Tuning a minibinder against a mycobacterial quinone reductase

The starting design was a helical minibinder of 66 residues, modelled against the F420H(2)-dependent quinone reductase of Mycobacteriaceae. It laid its first and third helices across a patch of the target's strands and loops. All effects on binding described here, like the structures behind them, were computed rather than measured.

Target sequence: MSSAVVTPELLLVSTGAKTGRRRTTPLTYFTDGDRAVVVASNYGGSRHPAWYYNVLANPRVTISAGGYTGTFVGHEASGAERDRLWNLAKSFIPSYADYERLAGGRTIPVLTFTETD

Starting binder: MFLTEEEFFEKQVKTWRKYARENGLDPSEFEEEVEKVKKGEISPSEGVVALWRILLKLKREKRRRQ

Predicted structure:
């Protein structure tokens, strides 16, 4: 029986939007169907995190989790899908509601990652 | 405030069961892994990844048949 509070993490390998260099970022995630879902909370900071911009510039990324490694394509959710995924994210990680308040007027982006060949 | 590992895992399992049902995916391998987590043979965090990998595999297999 585990009593520890631990959120699962994946390792996102993205391409730096300005430098072209590979960047590895550990990110909390959950899944929605076969998609990995990650929010760009930046812990409530006023700016989007760098990996968000990297994924927008180069959506094909590598994701590793628990020994699995695969190629995925990132997509920023919008409209009703974004809102549904955001509410789902808050159900998995309740502290995201606090980050939403701390972000001020910044809408926290929600990204999905779909495995590709 | 975070959920416990077990609470997170159980929420995730519910979403996977729904998805498998809606997509006609065979749940047997998935449910075997859920039992390993319940028995403590693998941790809930390990279970999340393992179940995700099974789901990805089943989806790839179904796509090939189409």
């Amino acid at each position: 029986m585990s009593s520890a509070v631990v959120t699962p993490e994946l390792l996102l390998v993205s391409t730096g939007a300005k430098t072209g260099r590979r960047r590895t970022t550990p990110l909390t995630y959950f899944t929605d169907g076969d998609r990995a879902v990650v929010v760009a909370s930046n812990y409530g900071g006023s700016r989007h995190p760098a990996w968000y911009y990297n994924v927008l510039a180069n959506p094909r990324v590598t994701i590793s989790a628990g020994g699995y490694t695969g190629t995925f394509v990132g997509h920023e959710a919008s409209g009703a899908e974004r809102d549904r995924l955001w509410n789902l994210a808050k159900s998995f990680i309740p502290s995201y509601a606090d980050y939403e308040r701390l972000a001020g007027g910044r809408t926290i982006p929600v990204l999905t990652f779909t495995e590709t060949d | 405030m975070f959920l416990t590992e077990e609470e997170f895992f159980e929420k995730q399992v519910k979403t996977w069961r729904k998805y498998a049902r809606e997509n006609g995916l065979d749940p047997s391998e998935f449910e075997e892994e859920v039992e390993k987590v319940k028995k403590g043979e693998i941790s809930p965090s390990e279970g999340v990844v393992a179940l995700w990998r099974i789901l990805l595999k089943l989806k790839r297999e179904k796509r090939r048949r189409q």

On the binder's first helix, Phe8 nestled against the target's Pro8, Phe30 and Phe92, while Gln12 hydrogen-bonded to target Thr31. On the third helix, Trp52 lay across the target's Tyr29, Thr31, Ala36 and Phe72, and a run of basic residues formed salt bridges with target Asp34, Glu115 and Asp117. Each mutant was made from the best design so far, the incumbent, and compared with it.

The first mutant put histidine in place of the binder's Met1, which only grazed target Pro94 and Ser95. The substitution was predicted to diminish binding. His1 brushed Pro94 alone, and binder Gln12 lost its packing against target Thr31, but these small shifts offered no clear explanation. Methionine stayed.

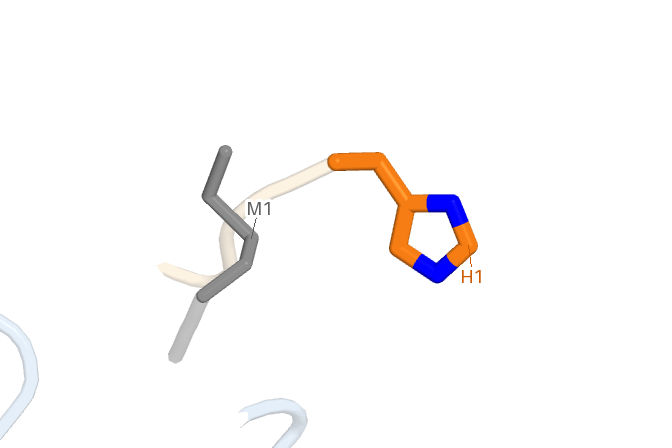
Histidine (orange) in place of Met1 (gray, from the old binder laid onto the new pose), with no target residue near enough to appear in the blue used for the target. These views use one predicted model apiece and draw its polar contacts as dashes; the description keeps to bonds found in a majority of the models.

Next came tyrosine in place of Phe2, a residue in the binder's opening loop that rested on target Val5. Predicted binding was about the same, and the starting design remained the incumbent. Tyr2 only skimmed target Ser3 and Val5, so the added hydroxyl apparently found no useful partner.

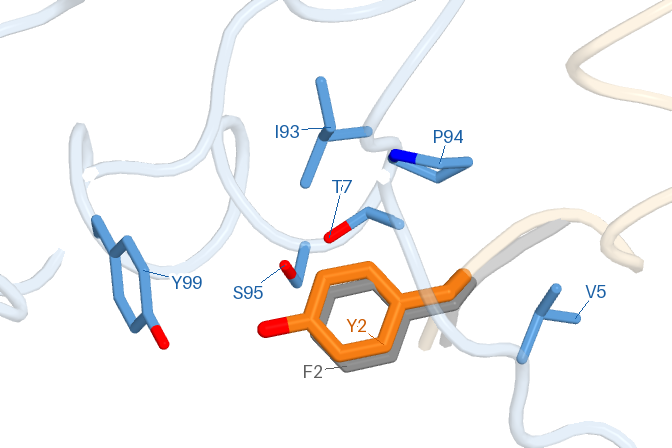
Tyrosine in place of Phe2, with target residues including Val5, Pro94 and Ser95.

On the first helix, alanine went in place of Tyr19, which leaned on target Gly33. This was predicted to diminish binding and was dropped. Ala19 still met Gly33, and binder Leu55 gained contact with target Asp34. Glycine leaves a loop's backbone exposed, and a broad ring probably covered it better than a methyl group could.

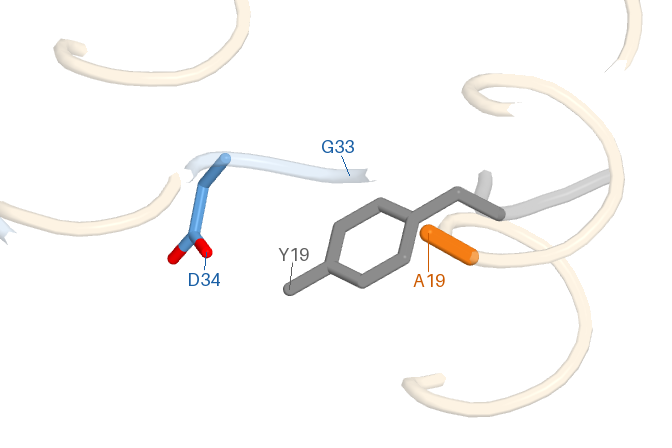
Alanine in place of Tyr19, beside target Gly33 and Asp34.

Glycine in place of Glu6 altered a first-helix position that had no lasting contact with the target. It left predicted binding essentially unchanged and was not kept. Gly6 made no steady contact either, although binder Met1 settled onto target Pro94. The glutamate seemed to contribute little to the interface.

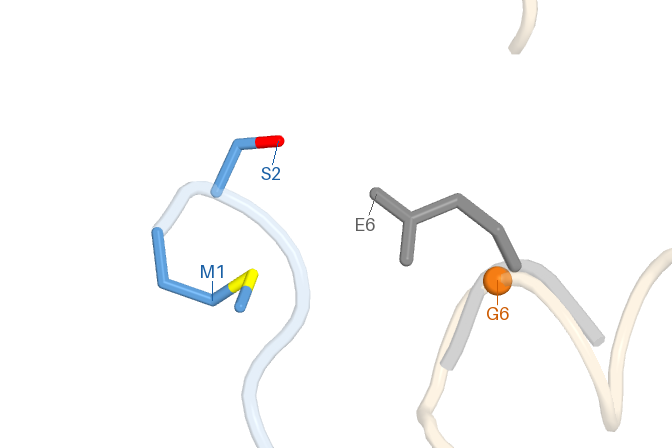
Glycine in place of Glu6, with the target's Met1 and Ser2.

The next mutant carried asparagine in place of Val48, a third-helix residue that sat against target Pro8. Computed binding held level, so valine stayed. Asn48 met the proline only lightly. Asparagine is polar but close to valine in size, and it may have filled enough of the same space.

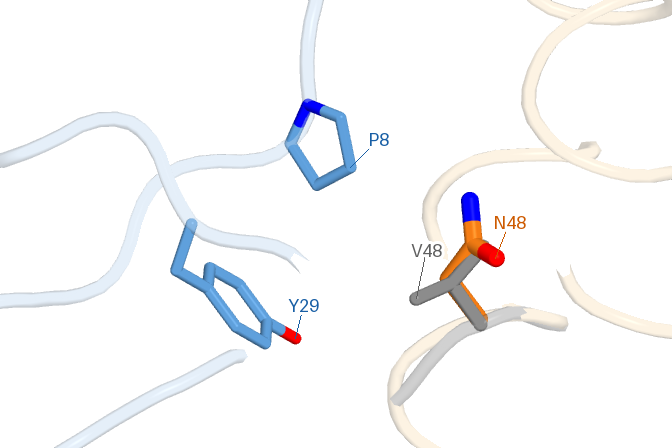
Asparagine in place of Val48, near target Pro8 and Tyr29.

Glutamine in place of Phe2 removed the ring that rested on target Val5. This substitution was predicted to boost binding, and the mutant became the incumbent. Gln2 hydrogen-bonded to both the backbone and the side chain of target Ser95. A moderately sized polar group probably suited this spot better than a bulky benzene ring, though the bonds themselves need not have been the whole reason.

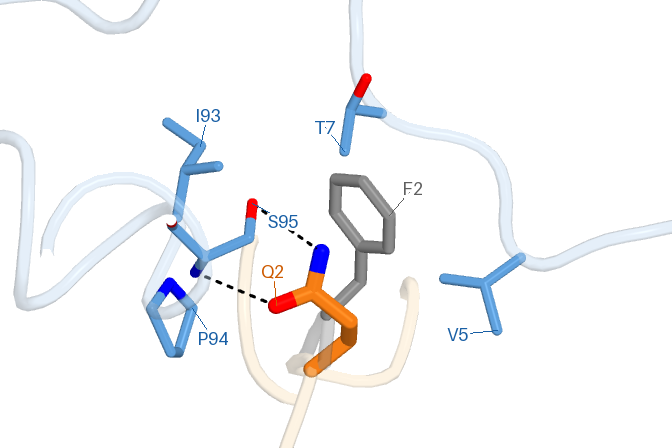
Glutamine in place of Phe2, with target residues including Val5 and Ser95.

With Gln2 carried forward, valine was tried in place of Leu55, which in the incumbent hardly reached target Gly33 and Asp34 from the third helix. The model predicted a boost in binding, and Val55 was kept. It sat against Asp34, while binder Val48 lost its packing on target Pro8. The shorter branched side chain may have fitted more comfortably beside the target loop.

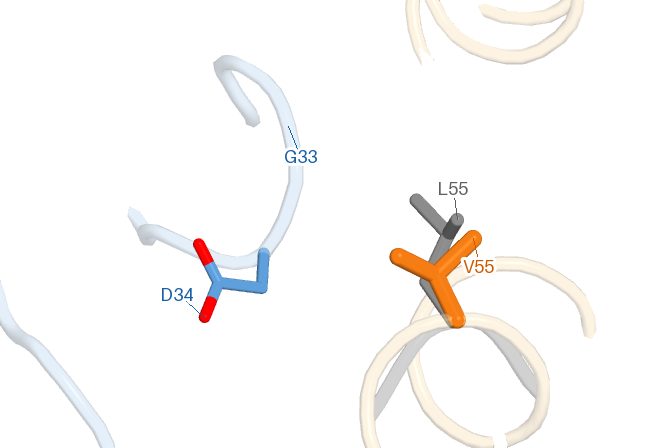
Valine in place of Leu55, beside target Gly33 and Asp34.

Phenylalanine then went back in place of Gln2, which lay against target Val5 and hydrogen-bonded to Ser95. The reversal was predicted to diminish binding, so glutamine remained. Phe2 kept the Val5 contact but could offer the serine no such bonds, supporting the idea that this site preferred a less bulky, more polar residue.

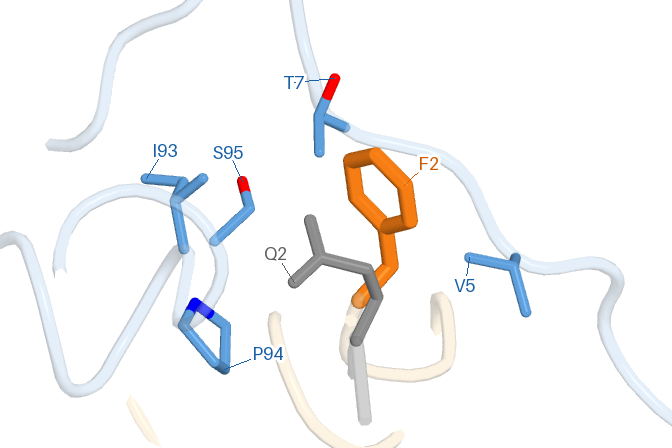
Phenylalanine in place of Gln2, with target residues including Val5 and Ser95.

A double mutant put aspartate in place of Trp16 and methionine in place of Lys59. The tryptophan, on the first helix, had covered target Thr31 and Gly33, and the lysine, on the third, had touched target Asp34. Together the substitutions were predicted to boost binding, and both entered the incumbent.

Asp16 scarcely reached Thr31, while Met59 kept the Asp34 contact. Binder Ser45, Val48 and Trp52 gained contacts with target Pro8, Tyr29 and Tyr68, respectively, although binder Arg63 lost its salt bridge to target Asp117. The pair may have let the third helix seat more closely, but neither substitution was tested alone, so neither could take the credit.

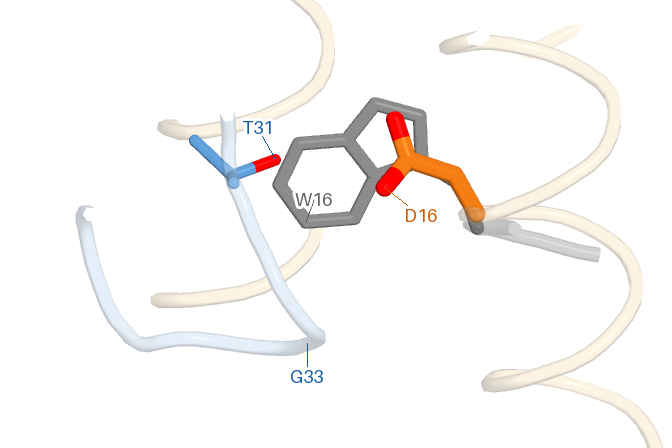
Aspartate in place of Trp16, near target Thr31 and Gly33.

Arginine in place of Leu56 changed a third-helix residue that touched target Asp34, Tyr68 and Glu115. Predicted binding hardly moved, and leucine was retained. Arg56 lay against target Asp34, Phe72 and Glu115 and formed a salt bridge with the glutamate, but binder Trp52 lost contact with target Ile63 and Tyr68. The lost packing plausibly cancelled the new charge pairing.

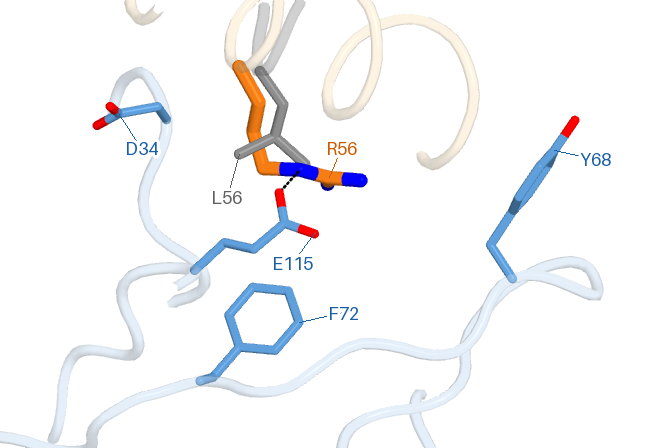
Arginine in place of Leu56, among target Asp34, Tyr68, Phe72 and Glu115.

Alanine was put in place of Val48, which by now rested on both Pro8 and Tyr29 of the target. The prediction was diminished binding, and the incumbent stood. Ala48 had no lasting contact, and binder Ser45 also came away from Pro8. A methyl group was probably too short to reach the two target rings.

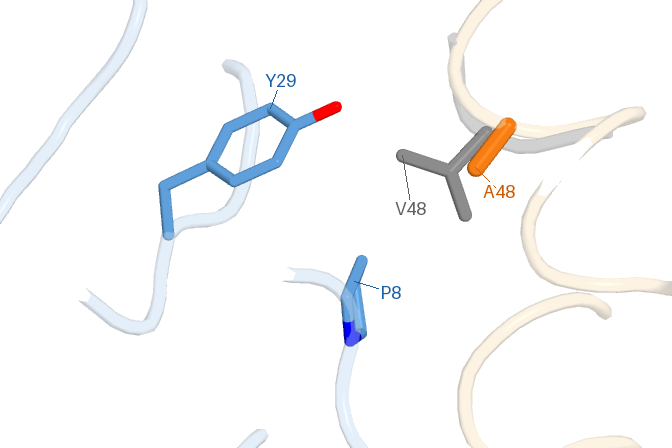
Alanine in place of Val48, near target Pro8 and Tyr29.

Another mutant had alanine in place of Glu5, which lay against target Val6 from the start of the first helix. It made no appreciable difference to modelled binding and was not adopted. Ala5 merely brushed target Ala4, Val5 and Val6, suggesting that the glutamate's contact had been worth little.

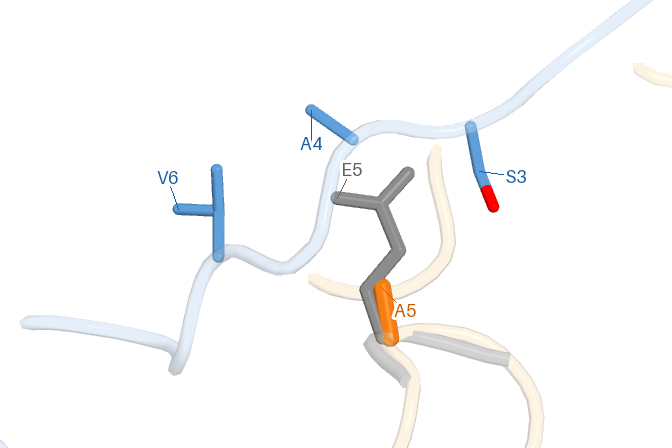
Alanine in place of Glu5, with target Ser3, Ala4 and Val6.

Histidine in place of Gln2 replaced the side chain that touched target Val5 and hydrogen-bonded to Ser95. Binding was predicted to stay about level, and glutamine kept its place. His2 touched Val5 without bonding to Ser95. Those particular bonds therefore seemed dispensable, and the moderate size and polarity shared by histidine and glutamine may have mattered more.

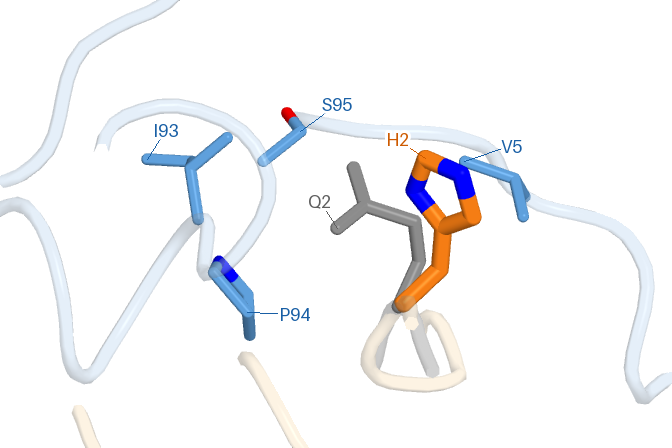
Histidine in place of Gln2, with target Val5, Ile93, Pro94 and Ser95.

Alanine went in place of Lys14, a first-helix residue with no stable hold on the target. The predicted effect on binding was neutral, leaving the incumbent as it was. Ala14 likewise stayed clear of the target, as expected of a position outside the interface.

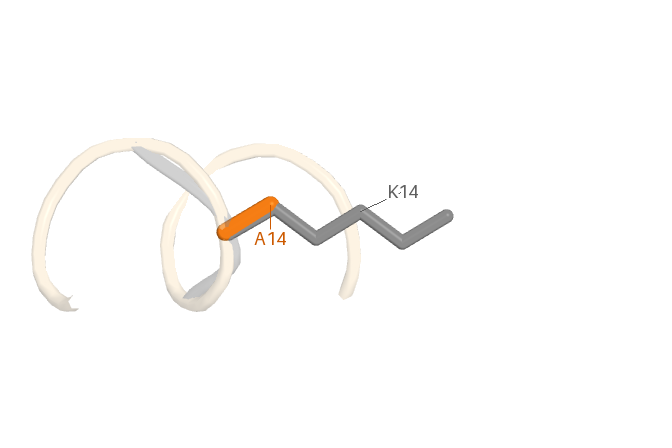
Alanine in place of Lys14, with no target residue close enough to be drawn.

Serine in place of Val48 revisited the contact with target Pro8 and Tyr29. It was predicted to diminish binding sharply and was discarded. Ser48 only grazed Pro8, and binder Glu5, Ser45 and Trp52 lost their respective contacts with target Val6, Pro8 and Tyr68. Asparagine had been tolerated in an earlier incumbent, so polarity alone was an unlikely cause. Being both small and polar probably made serine a poor fit.

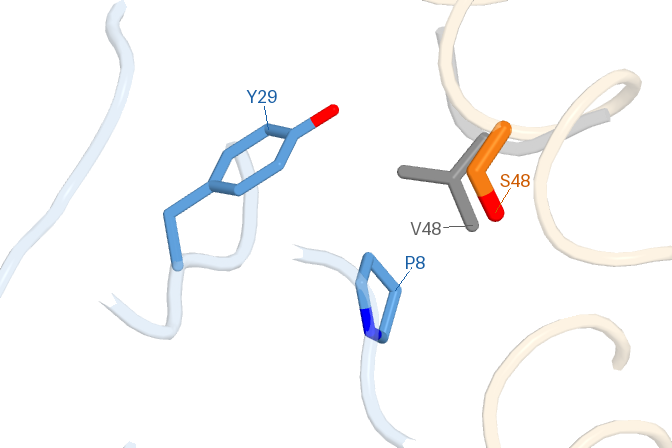
Serine in place of Val48, near target Pro8 and Tyr29.

Asparagine in place of Gln12 arrived together with glycine in place of Arg53. The glutamine had touched target Thr31 and Phe92 and hydrogen-bonded to the threonine's backbone and side chain, while the arginine had leaned on target Tyr68. The pair was predicted to diminish binding greatly, and neither was kept.

Asn12 preserved the hydrogen bonds and the Phe92 contact but no longer packed against Thr31, and Gly53 made no steady contact. Other contacts rearranged, with binder Asp16 gaining a hydrogen bond to Thr31 and binder Val49 replacing Val48 against target Tyr29. Shorter reach at position 12 or a helix loosened by glycine could each have contributed.

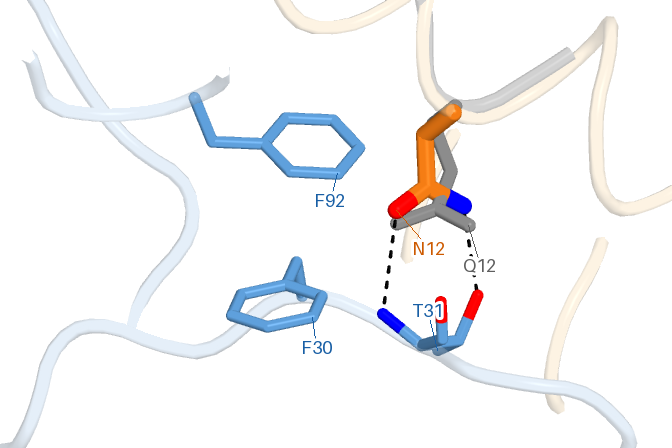
Asparagine in place of Gln12, beside target Phe30, Thr31 and Phe92.

Histidine in place of Met1 was then combined with arginine in place of Leu56. The methionine had skimmed target Pro94, and the leucine had met target Asp34, Tyr68 and Glu115. Computed binding was much the same, so the incumbent stayed. His1 brushed Pro94, and Arg56 again paired with Glu115 as binder Trp52 lost target Ile63 and Tyr68. Binder Gln2 also lost its bond to the backbone of target Ser95. The contacts did not explain why histidine's earlier penalty was absent.

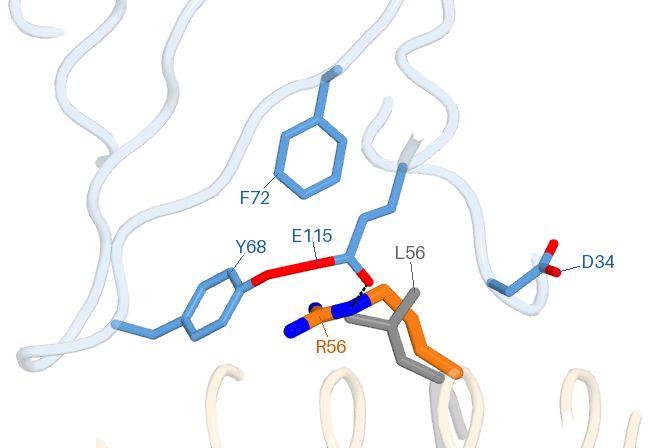
Arginine in place of Leu56 in the double mutant, among target Asp34, Tyr68, Phe72 and Glu115.

Isoleucine in place of Met1 was paired with lysine in place of Gln2. The methionine had lightly touched target Pro94, and the glutamine had engaged target Val5 and Ser95. This mutant was predicted to diminish binding and was set aside. Ile1 grazed Pro94 and Ser95, while Lys2 kept Val5 but made no bonds to the serine. Histidine had shed those bonds without penalty, so lysine's length or charge, or the isoleucine, may have been responsible.

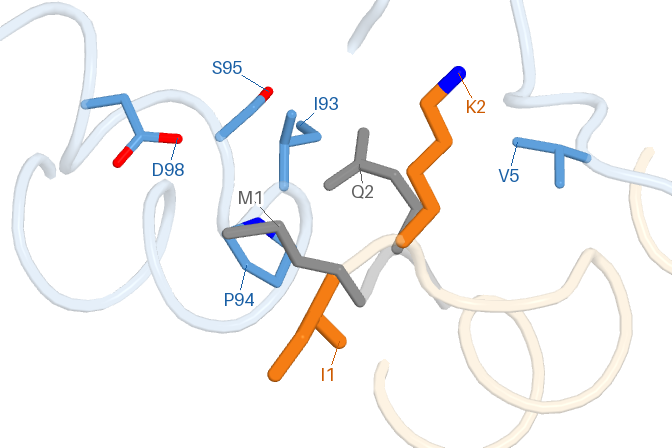
Lysine in place of Gln2 and isoleucine in place of Met1, with target residues including Val5, Pro94, Ser95 and Asp98.

The best design overall carried glutamine in place of Phe2, aspartate in place of Trp16, valine in place of Leu55 and methionine in place of Lys59. Together these were predicted to boost binding greatly over the start, and the interface was modelled with confidence.

Final binder: MQLTEEEFFEKQVKTDRKYARENGLDPSEFEEEVEKVKKGEISPSEGVVALWRIVLKLMREKRRRQ

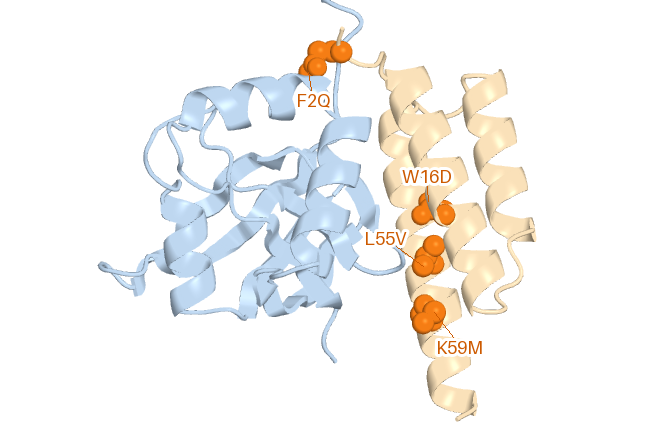
The whole final complex, with the target pale blue, the binder pale orange and the side chains that differ from the start as orange spheres.

Against this target, the predictions favored a binder built around large aromatic anchors. Binder Phe8 lay among the target's Thr7, Pro8, Phe30, Phe92 and Ile93, while binder Trp52 spread over the strands bearing target Tyr29, Ile63, Tyr68 and Phe72 and hydrogen-bonded to the backbone of Asp34. Neither anchor was substituted, so their importance was inferred from contacts alone. Around them, binder Gln12 hydrogen-bonded to target Thr31, and binder Arg60 and Arg63 paired with target Glu115 and Asp34.

At the binder positions that were varied, the predictions favored a moderately sized polar residue at 2 (glutamine or histidine), tyrosine over alanine at 19, roughly valine's bulk at 48, valine over leucine at 55, and aspartate at 16 together with methionine at 59. Positions 5, 6 and 14 tolerated trimming, and an added salt bridge at 56 brought no net gain. The predictions argued against phenylalanine or tyrosine at 2, isoleucine at 1 with lysine at 2, and alanine at 48. They weighed most heavily against serine at 48 and against asparagine at 12 combined with glycine at 53.